Mutating a minibinder against a phage HNHc domain protein

A tyrosine sits near the end of a helix in our target, the HNHc domain containing protein from an uncultured Caudovirales phage. Its ring offers a surface to pack against, and its hydroxyl can form hydrogen bonds. Nearby lie loops bearing valine and proline, and the end of another helix.

The target sequence is: MPTLPTYTKCNILGCKNKKAKRGGFCIEHGGSDVFVTHNRQSQQYKIKQEKYDSKQWKGLRARQLSEYPVCAGCYSGGIVTPANTVDHIFPWSHIGEDAFYRNIFQSLCVSCHTHKTAMEFKGKYRRYGKPNIDYTKDDYAYVMRINSL

The starting design, a 66-residue minibinder, is: PTLEEFIRKMEAEIKNPRDLRSFLTLAEMTREAYNQNDAEKIAALGAIFAGLDPKYQPVIDRVAAQ

This is the structural model for those sequences.
Amino acid sequence: MPTLPTYTKCNILGCKNKKAKRGGFCIEHGGSDVFVTHNRQSQQYKIKQEKYDSKQWKGLRARQLSEYPVCAGCYSGGIVTPANTVDHIFPWSHIGEDAFYRNIFQSLCVSCHTHKTAMEFKGKYRRYGKPNIDYTKDDYAYVMRINSL
Amino acid sequence: PTLEEFIRKMEAEIKNPRDLRSFLTLAEMTREAYNQNDAEKIAALGAIFAGLDPKYQPVIDRVAAQ
């Protein structure tokens, strides 16, 4: 064969994103731009950094973890594990910047947060509990309208 | 002491408001685990509270001895 086509798109079936520099997938699907200090200069990265560095977020995180110090994911399965992350049930990168604070939060360990993030890529936003509830993007407006904290 | 006596005495000893909120959540979970006779959950919940600050282990020990 004189020449093989070079695939520039993510290997996930139906994905039209460009491959990351490593891993055969786009960044969304687990590809890596391992040498990408360049991503730290993006407008989106700067906005994300500013939001999570804010006093308002740090206060919310501290209150959430103090009120709910046990991982909700592990607890739904009958296991007591300390929480160390505060998870946006509706990922604000999917919903929009208004959802950074206008949201429902849950306390998770690293493993359950990883599991929840993987489900987000499948369009399911899990709120752990007895029972678990799987929201979609389309649920955001209704759920936020009826929920009170 | 009974579980409720222990919780009440611990509540009186905790001065940090954030730690008190954590304790109250953990106490409610401990009541549930106690009703289930789940010693592993009771121990794990106690360890999470004791891990908040080293000062709580002597307090736990003193109150438990009453």
């Amino acid at each position: 064969m004189p020449t093989l086509p070079t695939y520039t798109k993510c290997n996930i079936l139906g994905c039209k994103n460009k491959k990351a520099k490593r891993g055969g997938f786009c960044i969304e699907h687990g590809g890596s731009d391992v040498f990408v200090t360049h991503n730290r200069q993006s407008q989106q990265y700067k906005i994300k950094q500013e939001k999570y560095d804010s006093k308002q977020w740090k206060g919310l995180r501290a209150r959430q973890l103090s009120e709910y110090p046990v991982c909700a994911g592990c607890y739904s399965g009958g296991i007591v594990t300390p929480a160390n992350t505060v998870d946006h049930i509706f990922p604000w990168s999917h919903i929009g910047e208004d959802a950074f604070y206008r949201n429902i939060f849950q306390s998770l360990c690293v493993s359950c947060h990883t599991h929840k993030t993987a489900m987000e890529f499948k369009g399911k936003y899990r709120r752990y509990g007895k029972p678990n509830i799987d929201y979609t993007k389309d649920d955001y407006a209704y759920v936020m309208r009826i929920n009170s904290l | 002491p009974t579980l409720e006596e222990f919780i009440r005495k611990m509540e009186a000893e905790i001065k940090n408001p954030r730690d008190l909120r954590s304790f109250l959540t953990l106490a409610e979970m401990t009541r549930e685990a106690y009703n289930q006779n789940d010693a592993e959950k009771i121990a794990a919940l106690g360890a999470i509270f004791a891990g908040l600050d080293p000062k709580y282990q002597p307090v736990i020990d003193r109150v438990a001895a009453q």

The binder's helix 2 runs past target residues S66, E67, P69, V70 and that tyrosine, Y75, while its helix 3 meets target G78, V80 and P82. Each round mutates the best binder so far, called the reference. All structures and binding effects here are inferred by computation, not observed in experiments.

Problem: Round 1 combines R18->T and L26->M in helix 2, where R18 rests on target S66 and L26 on target P69. Is the variant predicted to lose or gain affinity?

Solution: It loses a great deal of predicted affinity. T18 only grazes target S66, while M26 still meets target P69. Binder S22 loses its backbone-to-backbone hydrogen bond with target S66, and binder T25 lets go of target E67 and P69. The helix seems less well seated, though either mutation could be responsible.

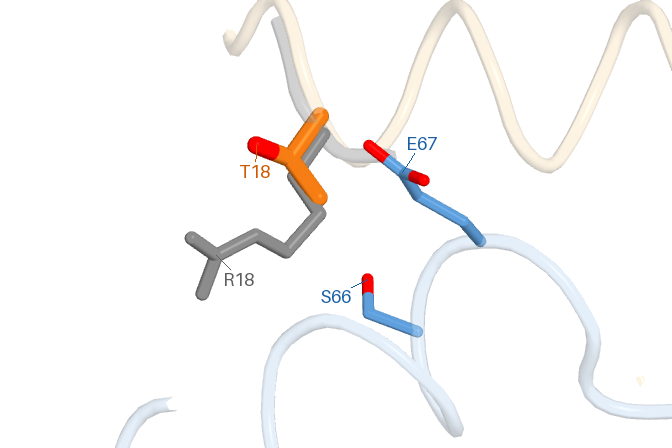
R18->T beside target S66 and E67, with the old side chain gray, the new one orange and target residues blue. Here and below, any dashes link polar atoms that lie close in one sampled model; the text follows the consensus of the predictions, so the two can differ.

Problem: Round 2 makes Y34->T in a binder loop, where the tyrosine has no lasting contact with the target. Is this likely to harm binding?

Solution: Yes, it is likely very harmful. No reliable binding arrangement emerges. The contacts do not explain why, though the tyrosine may help shape its loop.

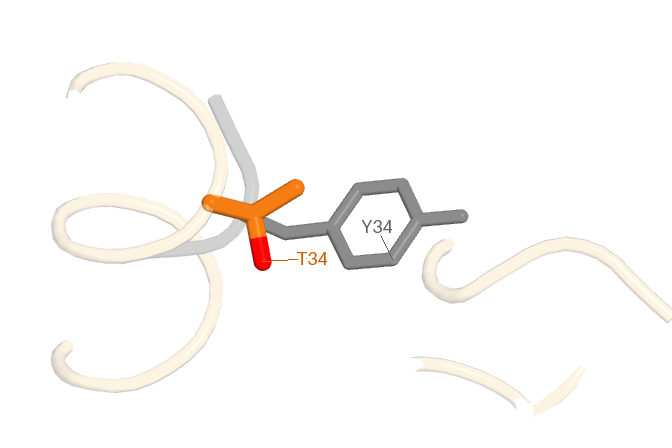
Y34->T, with no target residue near enough to draw.

Problem: Round 3 tries K41->Y in helix 3. The lysine lies against target G78 and V80, near the similarly charged target K130. How does this alter predicted recognition?

Solution: Predicted recognition worsens sharply, and the binder's placement becomes uncertain. Any relief from charge repulsion may be outweighed by replacing a flexible chain with a rigid ring.

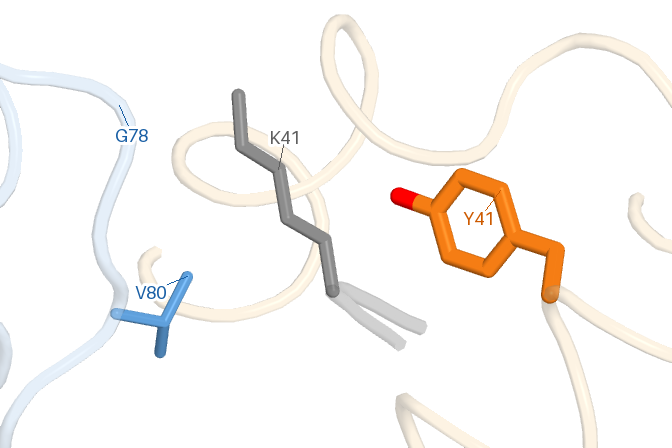
K41->Y beside target G78 and V80.

Problem: Round 4 makes E32->L in helix 2, replacing a glutamate that hydrogen bonds to target Y75. Is the variant expected to bind worse?

Solution: Yes, far worse in the prediction, with no dependable pose. Leucine cannot make that bond, but this round cannot separate its loss from the effect of a greasy side chain on the local structure.

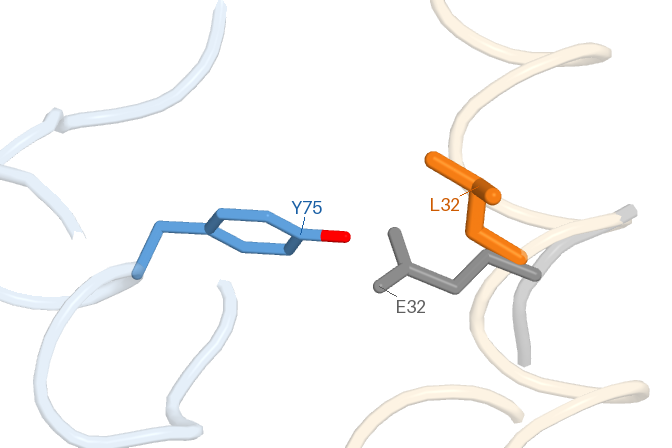
E32->L beside target Y75.

Problem: Round 5 makes L45->V in helix 3, where the leucine presses on target V80. Does predicted affinity fall or rise?

Solution: Predicted affinity falls steeply, and the binder cannot be placed with confidence. Valine is shorter and less suited to helices, so it may weaken both the hydrophobic contact and the helix behind it.

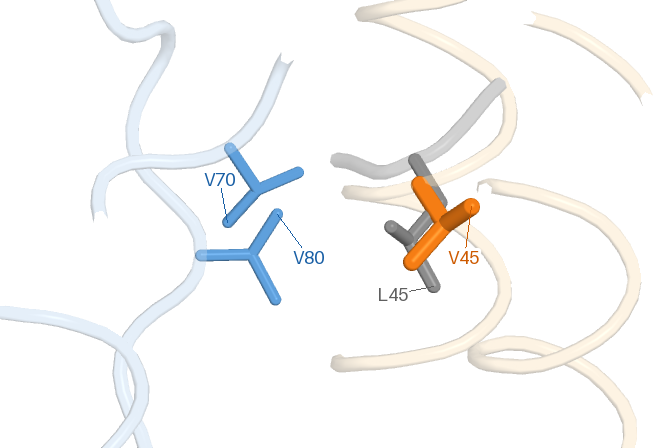
L45->V beside target V70 and V80.

Problem: Round 6 tries R21->Y in helix 2, where the arginine leans on target E67. Is it likely to hurt binding?

Solution: Yes, it is likely harmful. Y21 still lies against target E67, so the cost may come from removing a positive charge beside an acidic side chain.

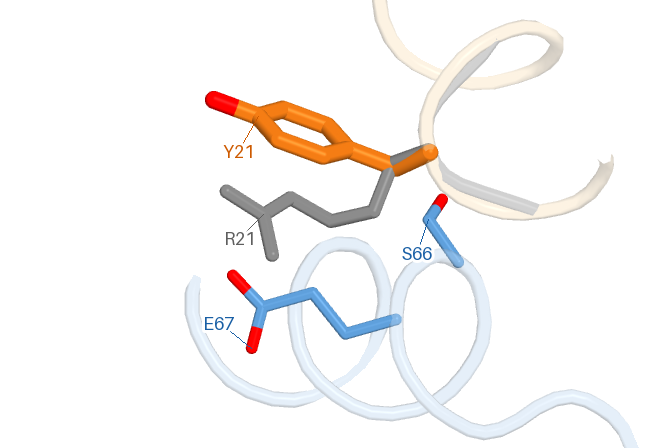
R21->Y beside target S66 and E67.

Problem: Round 7 makes E32->A, trimming the helix 2 glutamate that bonds to target Y75. What happens to modelled recognition?

Solution: Modelled recognition becomes much worse, and no clear pose is found. Alanine fares like leucine, so excess bulk is an unlikely explanation. Both give up a polar contact, apparently without gaining anything in return.

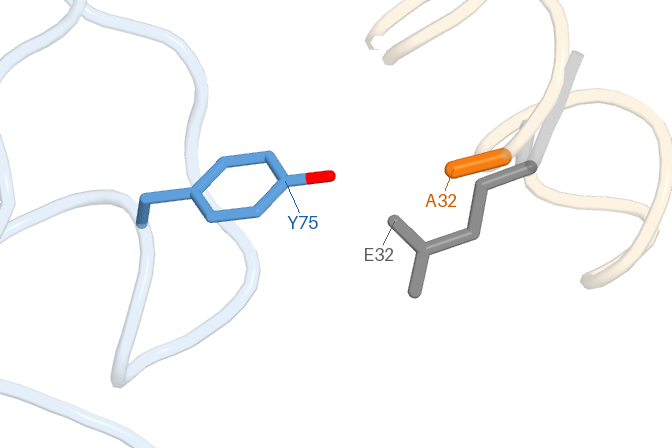
E32->A beside target Y75.

Problem: Round 8 pairs L26->M in helix 2 with A44->K in helix 3. The old residues touch target P69 and V80, respectively. Should we expect worse binding?

Solution: Yes, predicted binding is worse. Both new side chains keep those partners. Binder S22 and L52 pick up target E67 and P69, and binder K41 bonds to the backbone of target G78. However, binder S22 and T25 lose the same contacts as in round 1. That points to the shared L26->M, though neither round isolates it.

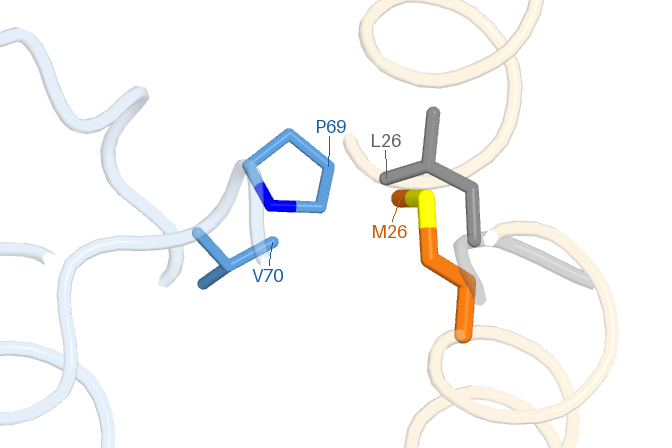
L26->M beside target P69 and V70.

Problem: Round 9 makes A44->E, changing only the helix 3 alanine that sits against target V80. Is computed affinity lost or gained?

Solution: Much computed affinity is lost, and the complex is poorly defined. A small nonpolar group probably suits the target's valine better than a long, charged chain that prefers water.

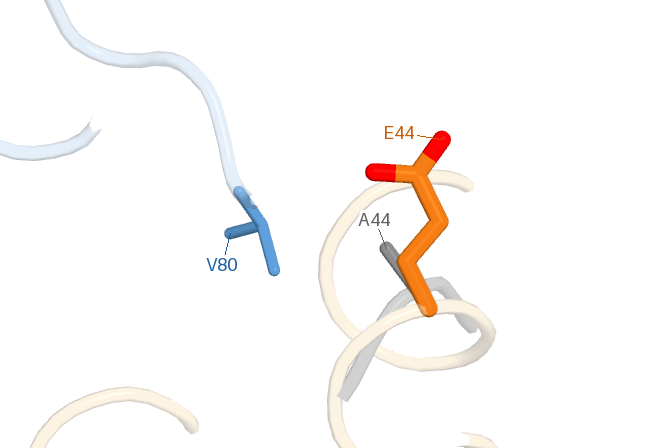
A44->E beside target V80.

Problem: Round 10 combines S22->K and D53->Y. S22, in helix 2, hydrogen bonds to the backbone of target S66 through both its own backbone and its hydroxyl. D53, in a loop, has no regular target partner. Is the pair likely to be harmful?

Solution: Yes, severe harm is predicted, with no trustworthy pose. Lysine probably cannot reproduce serine's close fit, but the loop mutation may contribute too.

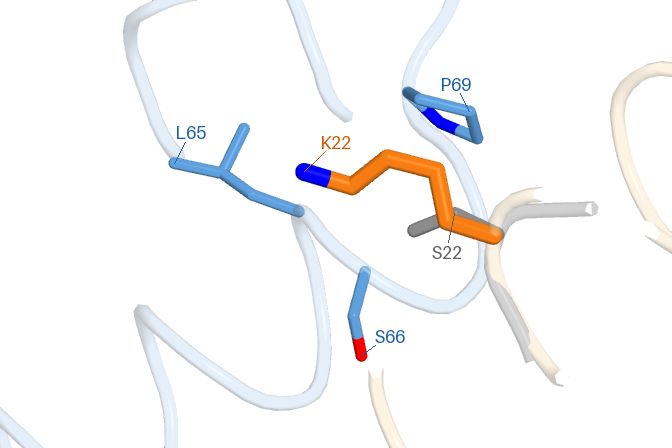
S22->K beside target L65, S66 and P69.

Problem: Round 11 tries K41->L at the helix 3 lysine that touches target G78 and V80. How does predicted recognition change?

Solution: Predicted recognition deteriorates badly, leaving the pose unresolved. Leucine is a natural partner for valine, so hydrophobic contact alone seems insufficient here.

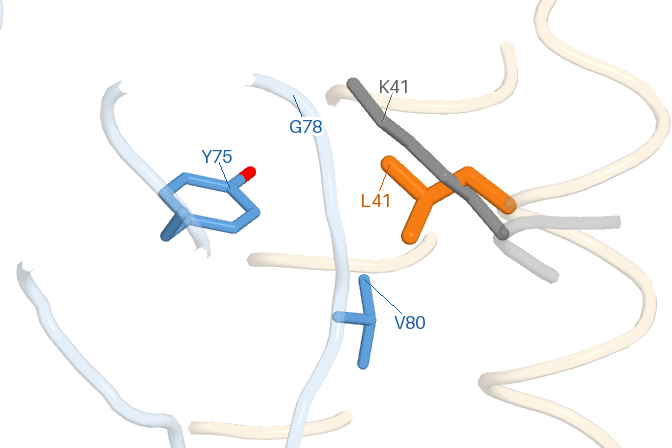
K41->L beside target Y75, G78 and V80.

Problem: Round 12 makes S22->E alone, replacing the helix 2 serine bonded to the backbone of target S66. Will modelled binding be worse?

Solution: Yes, modelled binding is far worse, with no convincing placement. Glutamate is longer than serine and cannot donate a side-chain hydrogen bond when charged. This close approach probably favors a small residue.

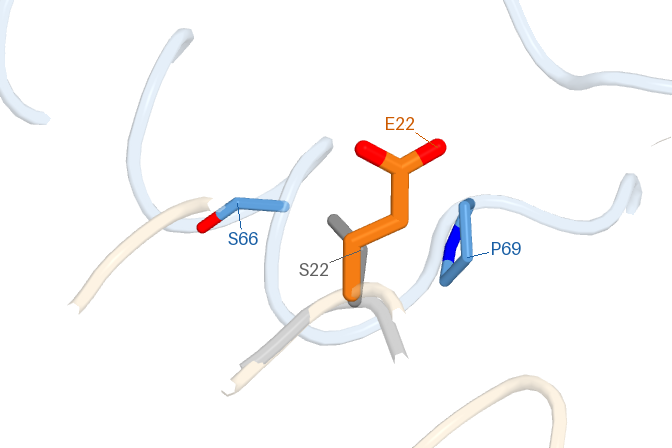
S22->E beside target S66 and P69.

Problem: Round 13 makes L45->F and I48->V in helix 3, where L45 contacts target V80 and I48 contacts target P82. Does the variant lose or gain predicted affinity?

Solution: It loses predicted affinity heavily, and its position is uncertain. Enlarging one side chain while shrinking its neighbour may spoil the fit even though both stay hydrophobic. Their separate effects are unknown.

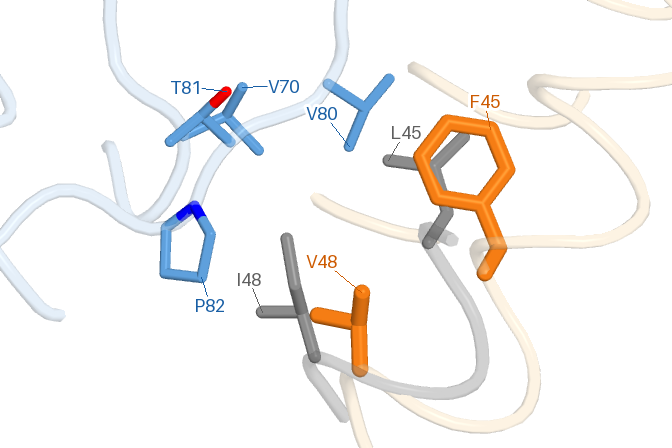
L45->F and I48->V beside target V70, V80, T81 and P82.

Problem: Round 14 makes K41->D, reversing the charge of the helix 3 residue that meets target G78 and V80 near target K130. Is binding likely to suffer?

Solution: Yes, it likely suffers greatly, and no reliable pose appears. Aspartate could in principle attract target K130, yet it fares like tyrosine and leucine. Lysine's reach or charge may matter more than the nearby repulsion.

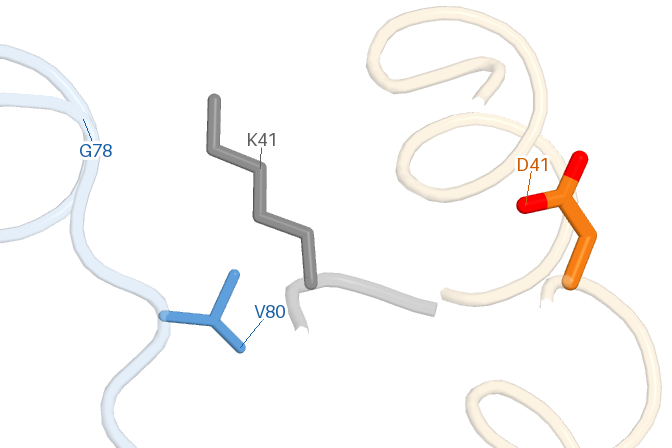
K41->D beside target G78 and V80.

Problem: Round 15 combines T25->R and A43->E. T25, in helix 2, bonds to the backbone of target E67 and touches target P69. A43, in helix 3, makes no consistent target contact. How is predicted recognition altered?

Solution: Predicted recognition improves, and both mutations enter the reference. R25 keeps the threonine's contacts, lies along target E67 and Y68, and hydrogen bonds to that tyrosine. Arginine's reach and hydrogen bond donors offer a plausible reason, although E43 could help indirectly.

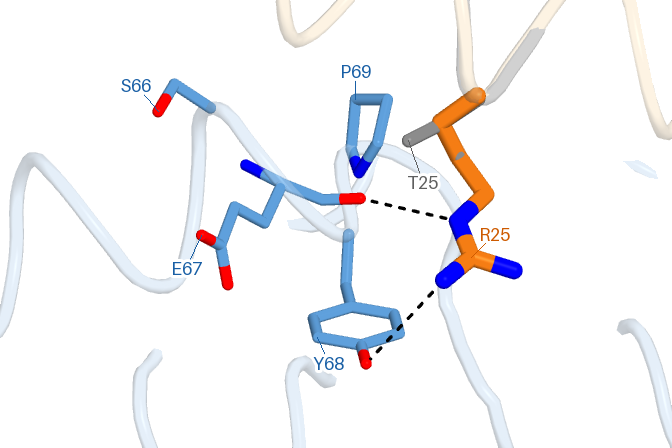
T25->R beside target S66, E67, Y68 and P69.

Problem: Round 16 adds T30->A in helix 2 and G51->R in helix 3 to the new reference. Neither old residue steadily touches the target. Is the variant predicted to bind worse?

Solution: Yes, it is predicted to bind worse. A30 stays out of contact and R51 just brushes target P82. Binder R18 moves from target A62 to R63 and E67, binder K41 bonds to the backbone of target G78, and binder R21 leaves target S66 and E67. This reshuffling does not clearly explain the loss or implicate either mutation.

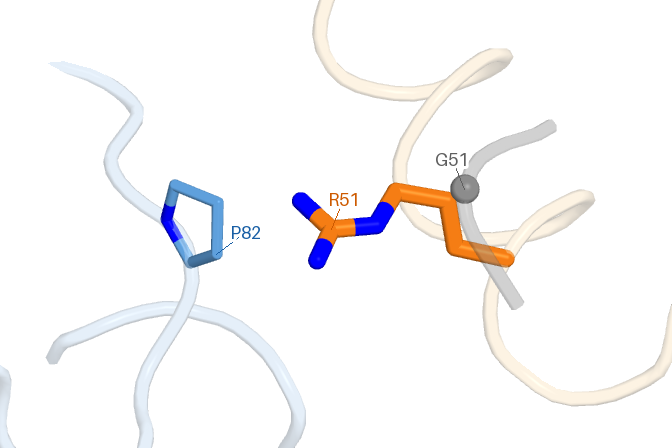
G51->R beside target P82.

Problem: Round 17 makes E32->G, removing the helix 2 side chain that hydrogen bonds to target Y75. Does predicted affinity go down or up?

Solution: Predicted affinity goes up, and G32 joins the reference. The glycine hardly meets target Y75, but the binder shifts. Its M29 now bonds through the backbone to target Y75, while its Y34 settles on target G77 and forms a backbone-to-backbone hydrogen bond with target G78. Binder R18 leaves target A62 and S66, and binder R21 also leaves that serine.

Glycine allows backbone shapes that leucine and alanine resist, which may let the adjoining loop reach the target. Those mutations were made before R25 and E43 were present, however, so the comparison is imperfect.

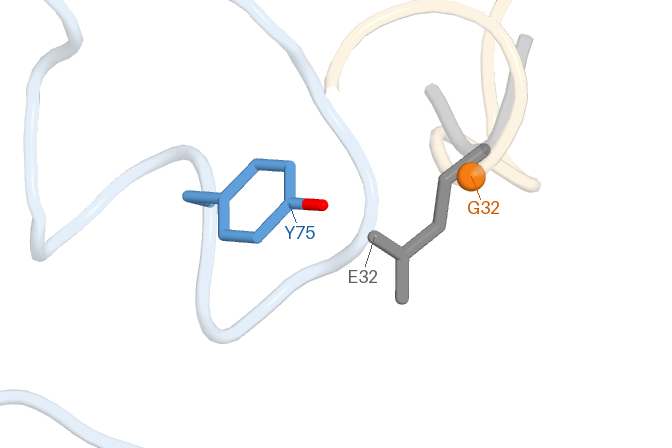
E32->G beside target Y75.

Problem: Round 18 makes A33->S and Y34->G in that binder loop. A33 lightly touches target G78, I79 and V80. Y34 rests on target G77 and G78 and bonds to the latter's backbone. Is this likely to harm binding?

Solution: Yes, it is likely very harmful. G34 keeps the backbone bond and S33 adds its own to the backbone of target G78, but the tyrosine's packing is gone. Losing the ring or loosening the loop could explain this, though the serine may share the blame.

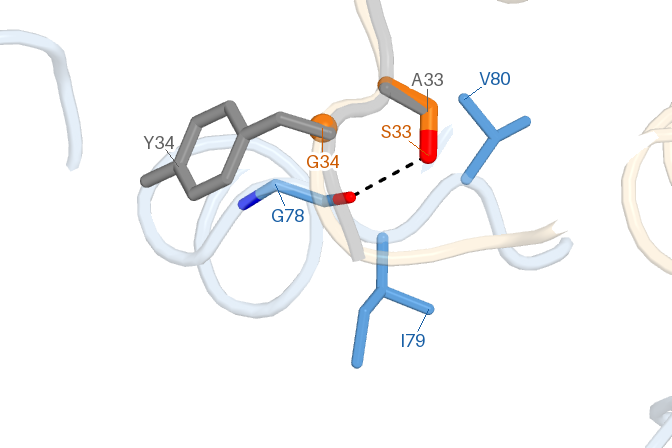
A33->S and Y34->G beside target G78, I79 and V80.

Problem: Round 19 pairs N35->D with A44->R. Loop residue N35 bonds to the backbone of target G77 and G78 and touches target I79, while A44 in helix 3 meets target V80. How does modelled recognition respond?

Solution: Modelled recognition worsens greatly, with no credible pose. Aspartate lacks asparagine's side-chain hydrogen bond donor, and arginine puts bulk and charge against the target's valine. Either could account for the loss.

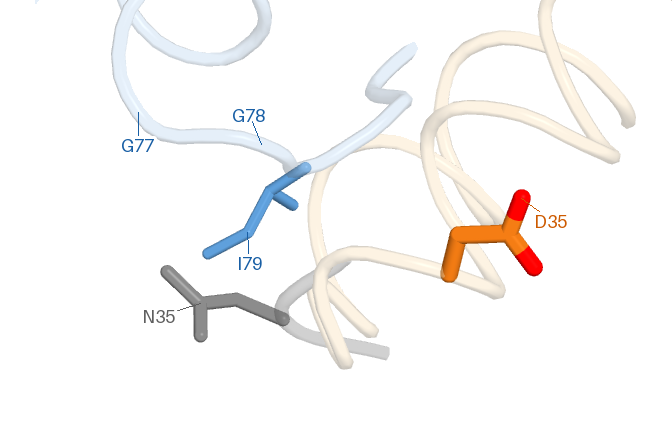
N35->D beside target G77, G78 and I79.

The best design is the round 17 reference, carrying T25->R, E32->G and A43->E. It is predicted to bind far better than the start, with a confidently modelled interface.

Its sequence is: PTLEEFIRKMEAEIKNPRDLRSFLRLAEMTRGAYNQNDAEKIEALGAIFAGLDPKYQPVIDRVAAQ

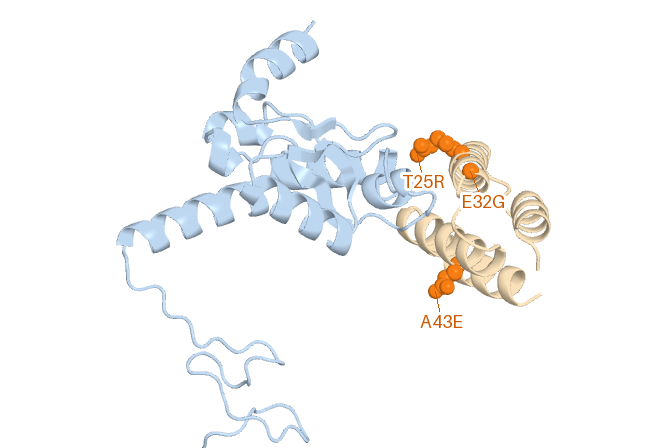
The final complex, with the target pale blue, the binder pale orange and side chains that differ from the start as orange spheres.

The predictions favor a binder that covers this target's nonpolar residues and hydrogen bonds to its exposed backbone. In helix 2, that means a long donor, R25, reaching the backbone of target E67, with hydrophobic L26 on target P69 and M29 on target V70 and Y75. In helix 3, it means small A44 against target V80, and larger hydrophobic I48 and L52 around target P69, extending to target P82 and S66, respectively. Between the helices, the predictions favor glycine at 32, followed by a loop whose aromatic Y34 and amide-bearing N35 and Q36 hold the target from G77 to V80.

The predictions also favor keeping binder R21, S22, K41 and L45, although these were tested only in the starting design and are not among the main final contacts. They argue against long, charged side chains at binder positions 22 and 44, leucine or alanine at 32, and removing the ring at 34.